# Minibinder substitutions against SecB

The target was the bacterial preprotein translocase subunit SecB.

Target sequence: MVFFEKEKLEINPQNCSNEYKPTDNSVVFEIDFGKAIVNSISYKAIKFALSVNKNKKNSPLRAELKGIALFSFKDTNEDFSEEEKIERMFIFNGTSIVFSFLRGYIFAKMGDLNPNCKILPTVNLLDVIKKAIEDKTKKER

Starting 80-residue minibinder: NVKVFVQDMDFGADELIVILFFDGDRLTITIKRDGDNYIVTVTYTPGPDADPDDDDEFVVDVPLLDKDGNLVSFRFTVRR

Here is the predicted structure of the unmutated complex.
């Protein structure tokens, strides 16, 4: 099983100025929800891709990170249906964990850049989730 | 490499296990209820191409939905 593709991470401090803002970084975050079996254990899965400044060769940083996150949870809360538990723990909290990890990872790897150049703009995770669900419902079969 | 962190919140589940695979590395995050708290265990397993001198440490600050539907900050540190 291939779990990820090679990361791409470029740091160009000469392109970082005091006027550069987090919103000048272009972020694309995409996910696909699924399932995976590893060592006979079934997991819910998020296949993810994060691109930062993919088409901006003169930016202070460029990143392409791809991978898979496997999730297993146990929830005995009687107040939620099974569908609500999946939506909270896997769909939303799972996506939030993946993005927040990637954000923290990039921030750490950009250690020499001024903070204004390595803070990413806000990403609407609900829009990311909605697109992923819409793309999955468009699949034939 | 195991790191344990106690977090005082209730997102409704007894256990959440997250295994991230990226760039040949594996990160396992286990969040498990222990009374009124959650115990967070983080294990980082470098892949075959990992730099053995790489001493990465970073903070992950993630908004999670608790059992009441509120967004609360959940924070842990990843260390090699």
């Amino acid at each position: 099983m291939v779990f990820f593709e090679k990361e791409k991470l470029e740091i160009n401090p000469q392109n970082c100025s005091n006027e550069y803002k987090p919103t000048d970084n272009s972020v694309v975050f995409e996910i696909d929800f699924g399932k995976a079996i590893v060592n006979s254990i079934s997991y819910k899965a998020i296949k993810f891709a994060l691109s930062v400044n993919k088409n901006k060769k003169n930016s202070p940083l460029r990143a392409e990170l791809k991978g898979i996150a496997l999730f297993s949870f146990k929830d005995t809360n009687e107040d939620f249906s099974e569908e609500e538990k999946i939506e909270r723990m896997f769909i939303f909290n799972g996506t939030s964990i993946v993005f927040s990890f990637l954000r923290g990872y990039i921030f750490a790897k950009m250690g020499d850049l001024n903070p204004n150049c390595k803070i990413l703009p806000t990403v609407n995770l609900l829009d990311v989730i909605k697109k992923a669900i819409e793309d999955k419902t468009k699949k034939e079969r | 490499n195991v790191k344990v962190f106690v977090q005082d919140m209730d997102f409704g589940a007894d256990e959440l296990i997250v295994i991230l695979f990226f760039d040949g590395d594996r990160l396992t995050i286990t969040i498990k209820r222990d009374g009124d708290n959650y115990i967070v265990t983080v294990t980082y397993t470098p892949g075959p191409d990992a730099d053995p001198d790489d001493d990465d440490e970073f903070v992950v600050d993630v908004p999670l939905l608790d059992k009441d539907g509120n967004l609360v900050s959940f924070r842990f540190t990843v260390r090699r």

All structures and binding effects described here were predicted by computer, and none was measured in a laboratory.

## L20M, V62R and D66L

In the binder's second strand, L20 rested against target A69 and F101. In its fifth strand, V62 touched target S96, I97 and S100, and the D66 backbone hydrogen-bonded to target R88. Predicted affinity fell sharply, and the variant could not be placed reliably. A long, charged arginine may have fitted poorly against the target helix, although any of the substitutions could have been responsible.

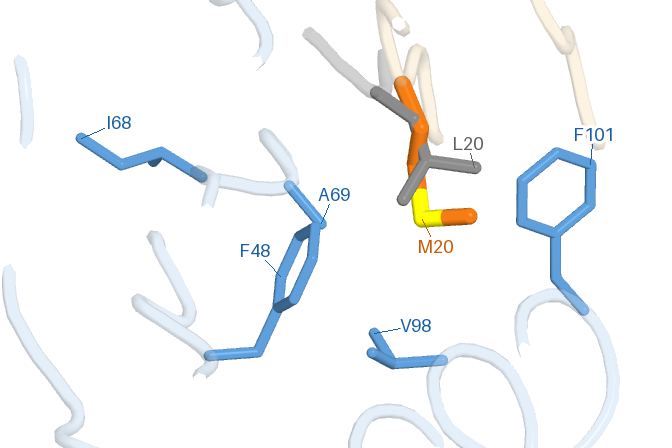
Binder L20M beside target F48, A69, V98 and F101, with the old side chain gray, the new one orange and target residues blue. Here and below, any dashes link polar atoms that lie close in one sampled model; a bond that most other predictions lack is treated as absent in the text.

## G12T, D23Y and L65Y

Binder loop residue G12 grazed target D75 and N77, while D23 touched target F4 and hydrogen-bonded to the backbone of the like-charged E7. Binder L65 lay on target F92 and made a backbone hydrogen bond to N93. The variant was far inferior by the score. With no dependable pose, the cause remained unclear.

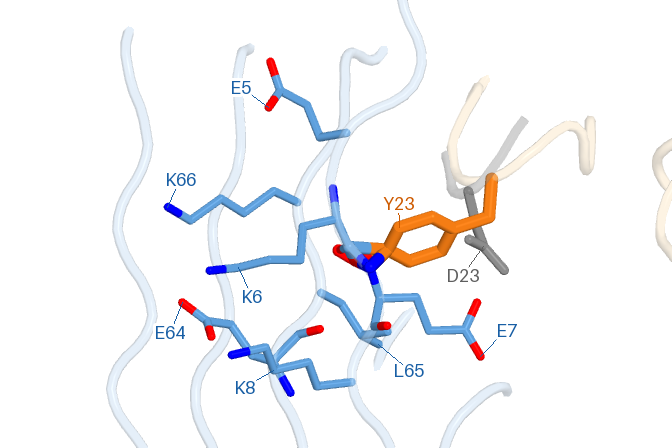
Binder D23Y near target E5, K6, E7 and K66.

## F21E and V62L

Binder F21, in the second strand, paired with the backbone of target I68 and laid its ring against F3, I68 and L70. Binder V62 faced target S96, I97 and S100. The modelled interface deteriorated severely, leaving no trustworthy pose. Glutamate probably suited the nonpolar patch badly, and leucine may have crowded the helix.

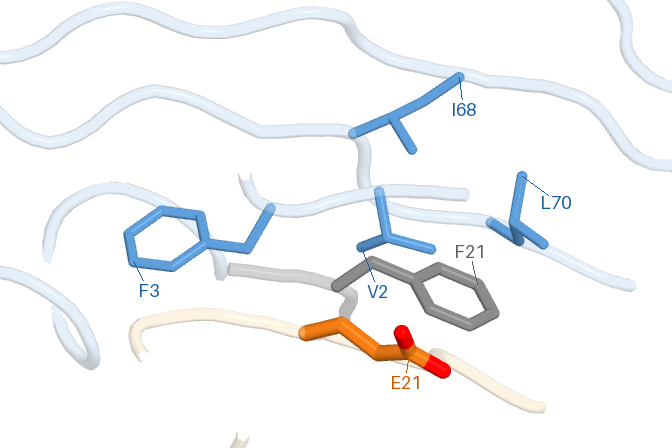
Binder F21E among target V2, F3, I68 and L70.

## F21L and P63R

These substitutions replaced the binder ring lying on target F3, I68 and L70, and the binder proline whose backbone hydrogen-bonded to target S96. Predicted affinity fell. Binder L21 and R63 preserved the backbone bonds, but L21 no longer reached target F3. Binder A13, L16 and V62 also lost contact with target D75, M89 and S96, respectively. Slightly looser packing may have contributed, with neither substitution singled out.

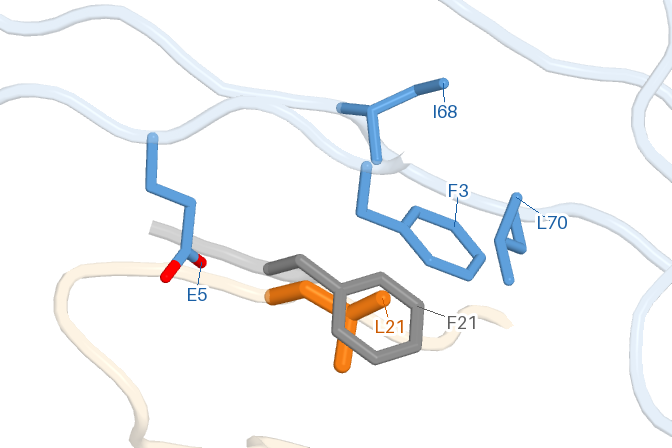
Binder F21L beside target F3, I68 and L70.

## F11V, G12Y and L20W

In the binder loop, F11 leaned on target M89 and G12 skimmed D75 and N77. Binder L20 met target A69 and F101. By the score, this variant was greatly inferior to the parent, and its placement was uncertain. Tryptophan may have been too large for the leucine's site, or the loop substitutions may have disturbed the fit.

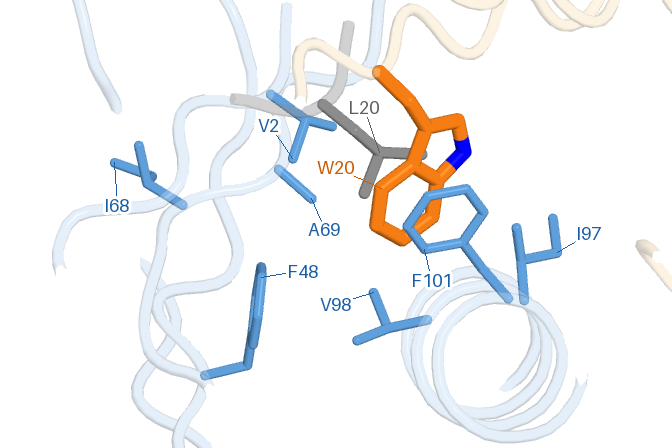
Binder L20W among target F48, A69, I97, V98 and F101.

## V62F and P63F

Binder V62 and P63 ran along the target helix, the valine touching S96, I97 and S100 and the proline's backbone bonding to S96. The modelled interface deteriorated, and no reliable pose emerged. An aromatic ring at binder position 62 plausibly needed more room than the helix allowed.

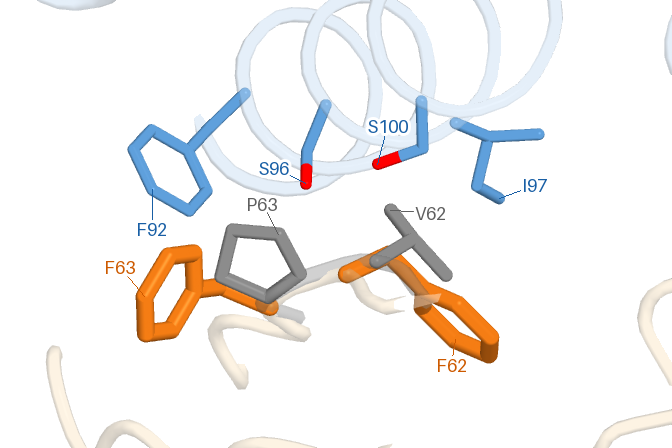
Binder V62F and P63F near target F92, S96, I97 and S100.

## F11L and F21E

Binder F11 had covered target M89, and binder F21 had covered target F3, I68 and L70. Predicted affinity dropped steeply, with no credible placement of the binder. Charge on the nonpolar patch was again a likely cause, though F11L could have added to the loss.

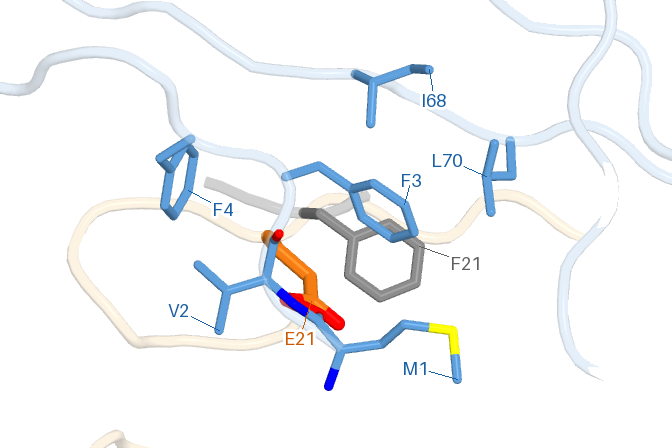
Binder F21E beside target F3, F4, I68 and L70.

## A13V and F21L

Binder loop residue A13 touched target D75 and M89, and binder F21 lay on target F3, I68 and L70. The modelled interface improved, and this variant became the parent.

Binder V13 kept the alanine's partners, while L21 retained its backbone pairing and packing with target I68. Binder D14 gained a hydrogen bond to the target T76 backbone and moved against the like-charged D75. Valine may have filled the space by M89 better. Since F21L had also appeared in an inferior variant, leucine seemed tolerated rather than clearly helpful.

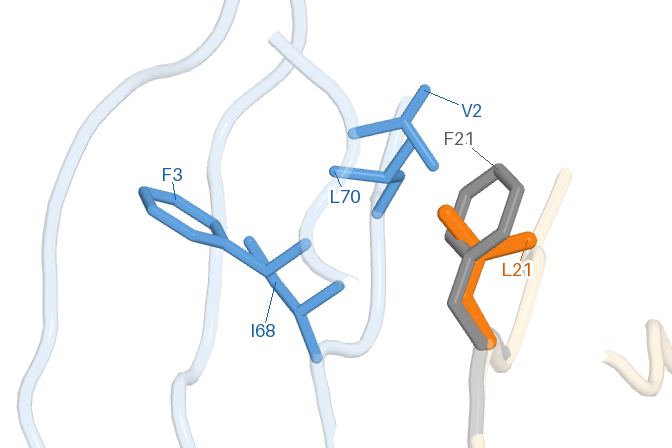
Binder F21L near target V2, F3, I68 and L70.

## L21E and L64I

In the new parent, binder L21 paired with and leaned on target I68, and fifth-strand L64 sat against target N93 and I97. The variant proved far inferior by the score and had no dependable pose. Glutamate again faced nonpolar surroundings, and isoleucine's branching near the backbone may also have spoiled the packing.

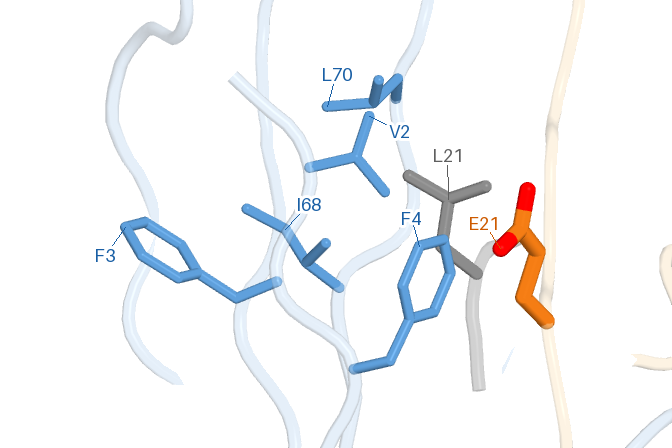
Binder L21E among target V2, F3, I68 and L70.

## D61E and L64T

The backbone of binder D61 hydrogen-bonded to target S100 and R103, while binder L64 touched target N93 and I97. There was a large fall in predicted affinity, and the pose was unresolved. Because D61E preserved the charge, the shorter, more polar threonine was the likelier culprit, though it was not tested alone.

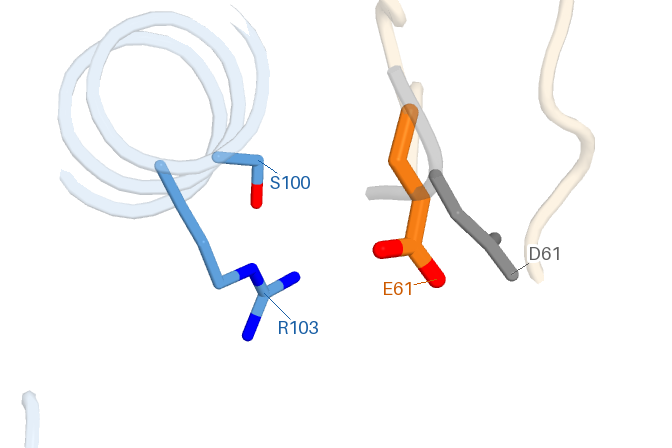
Binder D61E by target S100 and R103, with the variant laid onto the parent's pose.

## F11H, L16F and L20V

Binder F11 only brushed target R88 and M89 in this parent. In the binder's second strand, L16 contacted target F73 and M89, and L20 contacted A69, V98 and F101. The modelled interface deteriorated badly, and no convincing pose remained. Valine may have underfilled the site at position 20, but the three effects could not be separated.

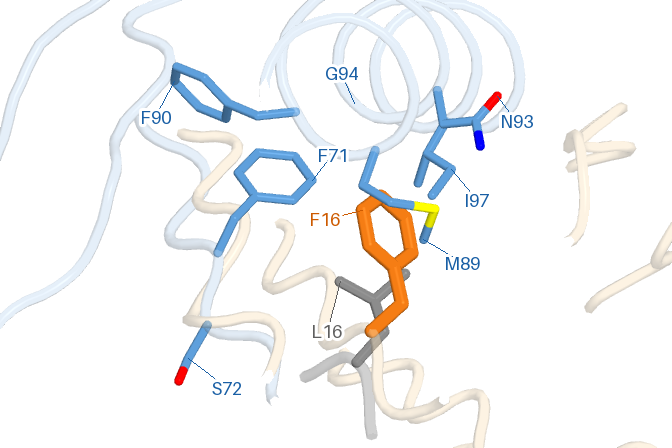
Binder L16F near target F71, M89 and I97, with the variant laid onto the parent's pose.

## D14M and L65F

Binder D14, at the start of the second strand, paired with the target K74 backbone and hydrogen-bonded to that of T76. Binder L65 lay against target R88 and F92, with a backbone bond to N93. Predicted affinity fell a long way.

The pose shifted. Binder M14 moved onto target F73 and M89, and both it and E15 lost their pairing with K74, while binder F65 kept its hold on F92 and N93. Methionine's preference for nonpolar neighbors may have pulled the strand end out of place.

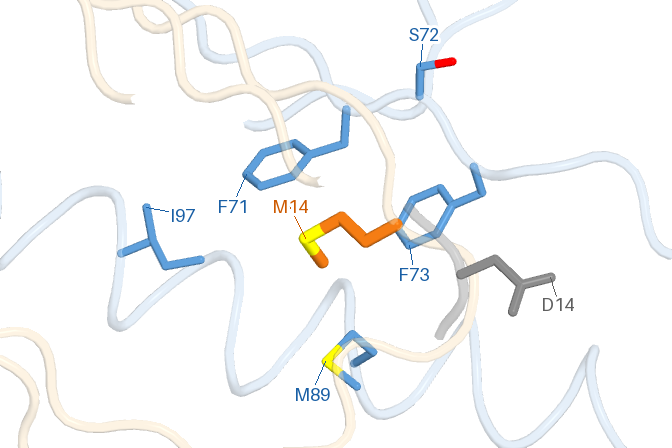
Binder D14M near target F71, F73 and M89, with the old binder laid onto the new pose.

## L16F, V62P and P63R

Binder L16 touched target F73 and M89, V62 touched S96, I97 and S100, and the P63 backbone bonded to S96. Predicted affinity rose, and all three substitutions were carried forward.

Binder F16 contacted target F71, M89 and I97, perhaps bridging the target's strand and helices better than leucine. The compact P62 kept the valine's partners and R63 kept the backbone bond, although binder D61 lost its bonds to target S100 and R103. L16F and P63R had each appeared in an inferior variant, so the gain could be credited only to the combination.

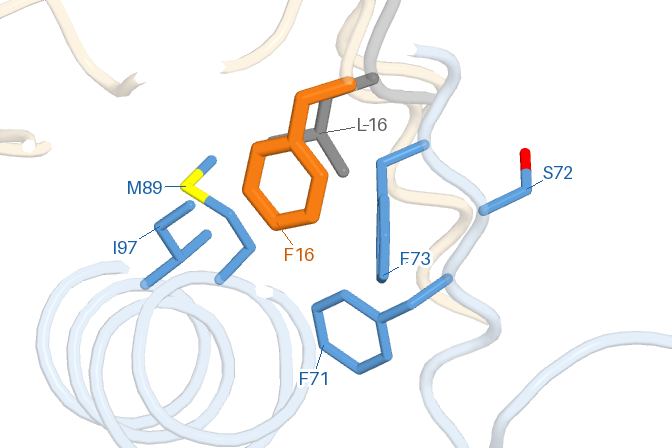
Binder L16F among target F71, F73, M89 and I97.

## V13D and L21E

Binder V13 now rested on target F73 and M89, and binder L21 touched target F3 while pairing with I68. The score rated this variant far inferior, and it lacked a reliable pose. Both substitutions brought carboxylates to hydrophobic surfaces, probably at a cost in lost hydration.

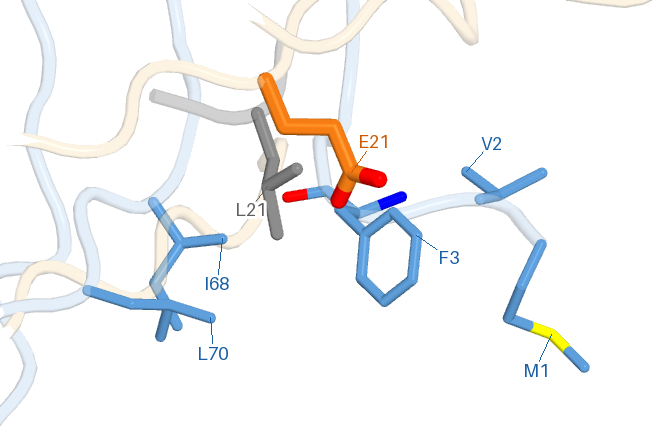
Binder L21E near target F3, I68 and L70, with the variant laid onto the parent's pose.

## D14F, F22W and D23R

Binder D14 hydrogen-bonded to target K74 and T76, second-strand F22 lay on target F101 and Y105, and D23 sat against the like-charged target E7. The modelled interface deteriorated greatly.

Binder R23 formed a salt bridge with target E7, and W22 exchanged F101 for target L65. Binder F14 touched target F73 without the aspartate's hydrogen bonds, while V13 and F16 came away from target M89. These losses apparently outweighed the new charge pair.

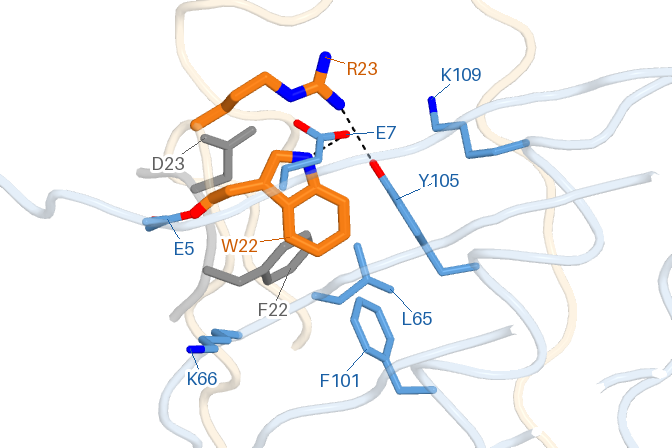
Binder F22W and D23R near target E7, L65, F101 and Y105.

## D14L, F16H and V59M

Binder D14 bonded to target K74 and T76, F16 nestled among F71, M89 and I97, and fifth-strand V59 grazed S100 and G104. Predicted affinity was much lower than the parent's.

In a shifted pose, binder V13 took over the pairing with target K74, L14 turned onto F71 and F73, and H16 paired with S72 but lost the phenylalanine's packing. Binder M59 remained peripheral. The strand appeared to have slipped in register, perhaps because leucine displaced the more polar histidine from the hydrophobic site.

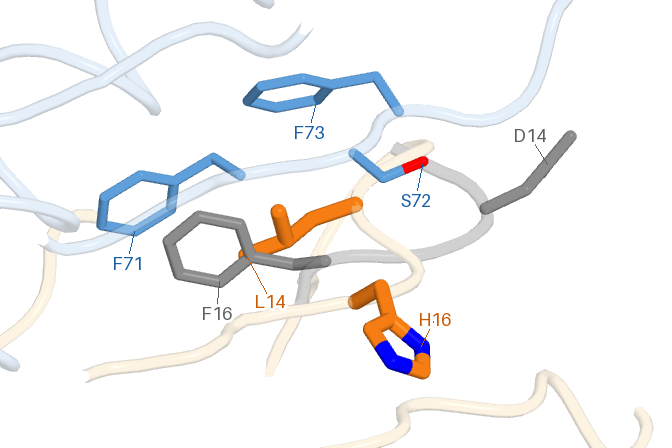
Binder D14L and F16H beside target F71, S72 and F73, with the old binder laid onto the new pose.

## D56L and P62A

Binder loop residue D56 formed a salt bridge with target K109, and binder P62 pressed on target S96, I97 and S100. The variant was superior by the score and replaced the parent.

Binder L56 spread over target Y105, A108 and K109, whereas A62 touched the helix only lightly. Binder D61 regained its backbone bonds to target S100 and R103, and L20 reached target F48. Nonpolar packing may have been worth more than the salt bridge, and removing proline may have freed the backbone, but neither substitution was isolated.

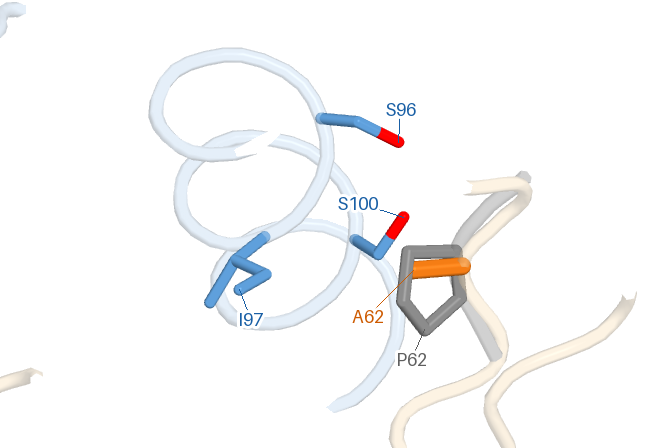
Binder P62A facing target S96, I97 and S100.

## F11L, F16L and I19V

Binder F11 lay on target M89 with a backbone bond to R88, and F16 contacted F71, M89 and I97. Second-strand I19 touched target Y43 and paired with L70. Predicted affinity fell heavily.

Binder L11 kept target M89 but lost the R88 bond, L16 packed only against F73, and V19 lost both Y43 and the pairing with L70. Shrinking three hydrophobic side chains together probably left the interface underfilled.

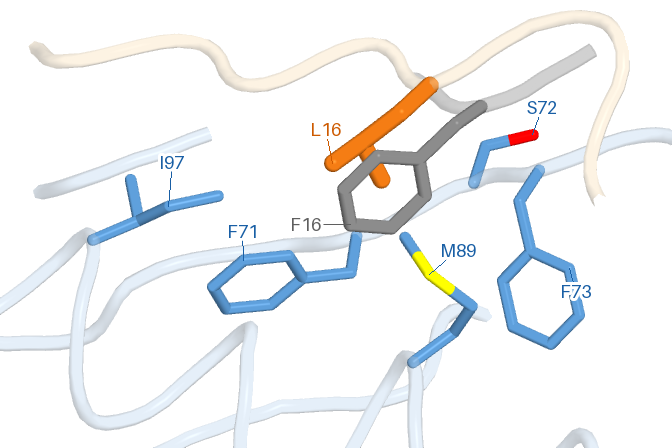
Binder F16L among target F71, F73, M89 and I97.

## The resulting design

The best design carried A13V, L16F, F21L, D56L, V62A and P63R. It was far superior to the starting design by the score, and its interface was predicted with confidence.

Final sequence: NVKVFVQDMDFGVDEFIVILLFDGDRLTITIKRDGDNYIVTVTYTPGPDADPDDDLEFVVDARLLDKDGNLVSFRFTVRR

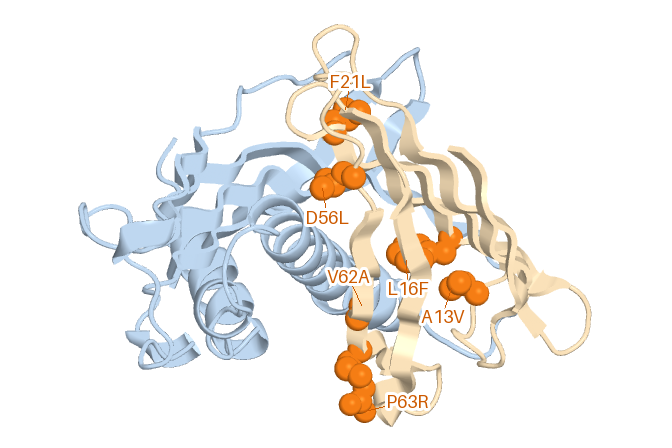
The whole final complex, with the target pale blue, the binder pale orange and side chains that differ from the start as orange spheres.

## What the predictions favor against SecB

The predictions favored a binder strand, residues 14 to 21, paired with the target backbone from K74 to I68. Hydrophobic binder side chains filled the adjoining surface: F11 and V13 at target M89, F16 and V18 at F71 and I97, and L20 and F22 at F48 and F101. Aspartate suited binder position 14, where it hydrogen-bonded to target T76, and leucine or phenylalanine suited position 21.

Along the target helices, the models favored nonpolar binder residues at 56, 58, 60, 64 and 65, covering the stretch from F92 to K109. Binder position 62 did best with a small side chain, and residues 61, 63 and 65 supplied backbone hydrogen bonds.

The substitutions to avoid were glutamate at binder position 21, hydrophobic replacements for D14, and anything larger than valine at 62. Every variant that replaced binder F11, L20 or L64 was also inferior by the score. Because substitutions were always made in groups, these preferences remained inferences, best supported where the same pattern recurred.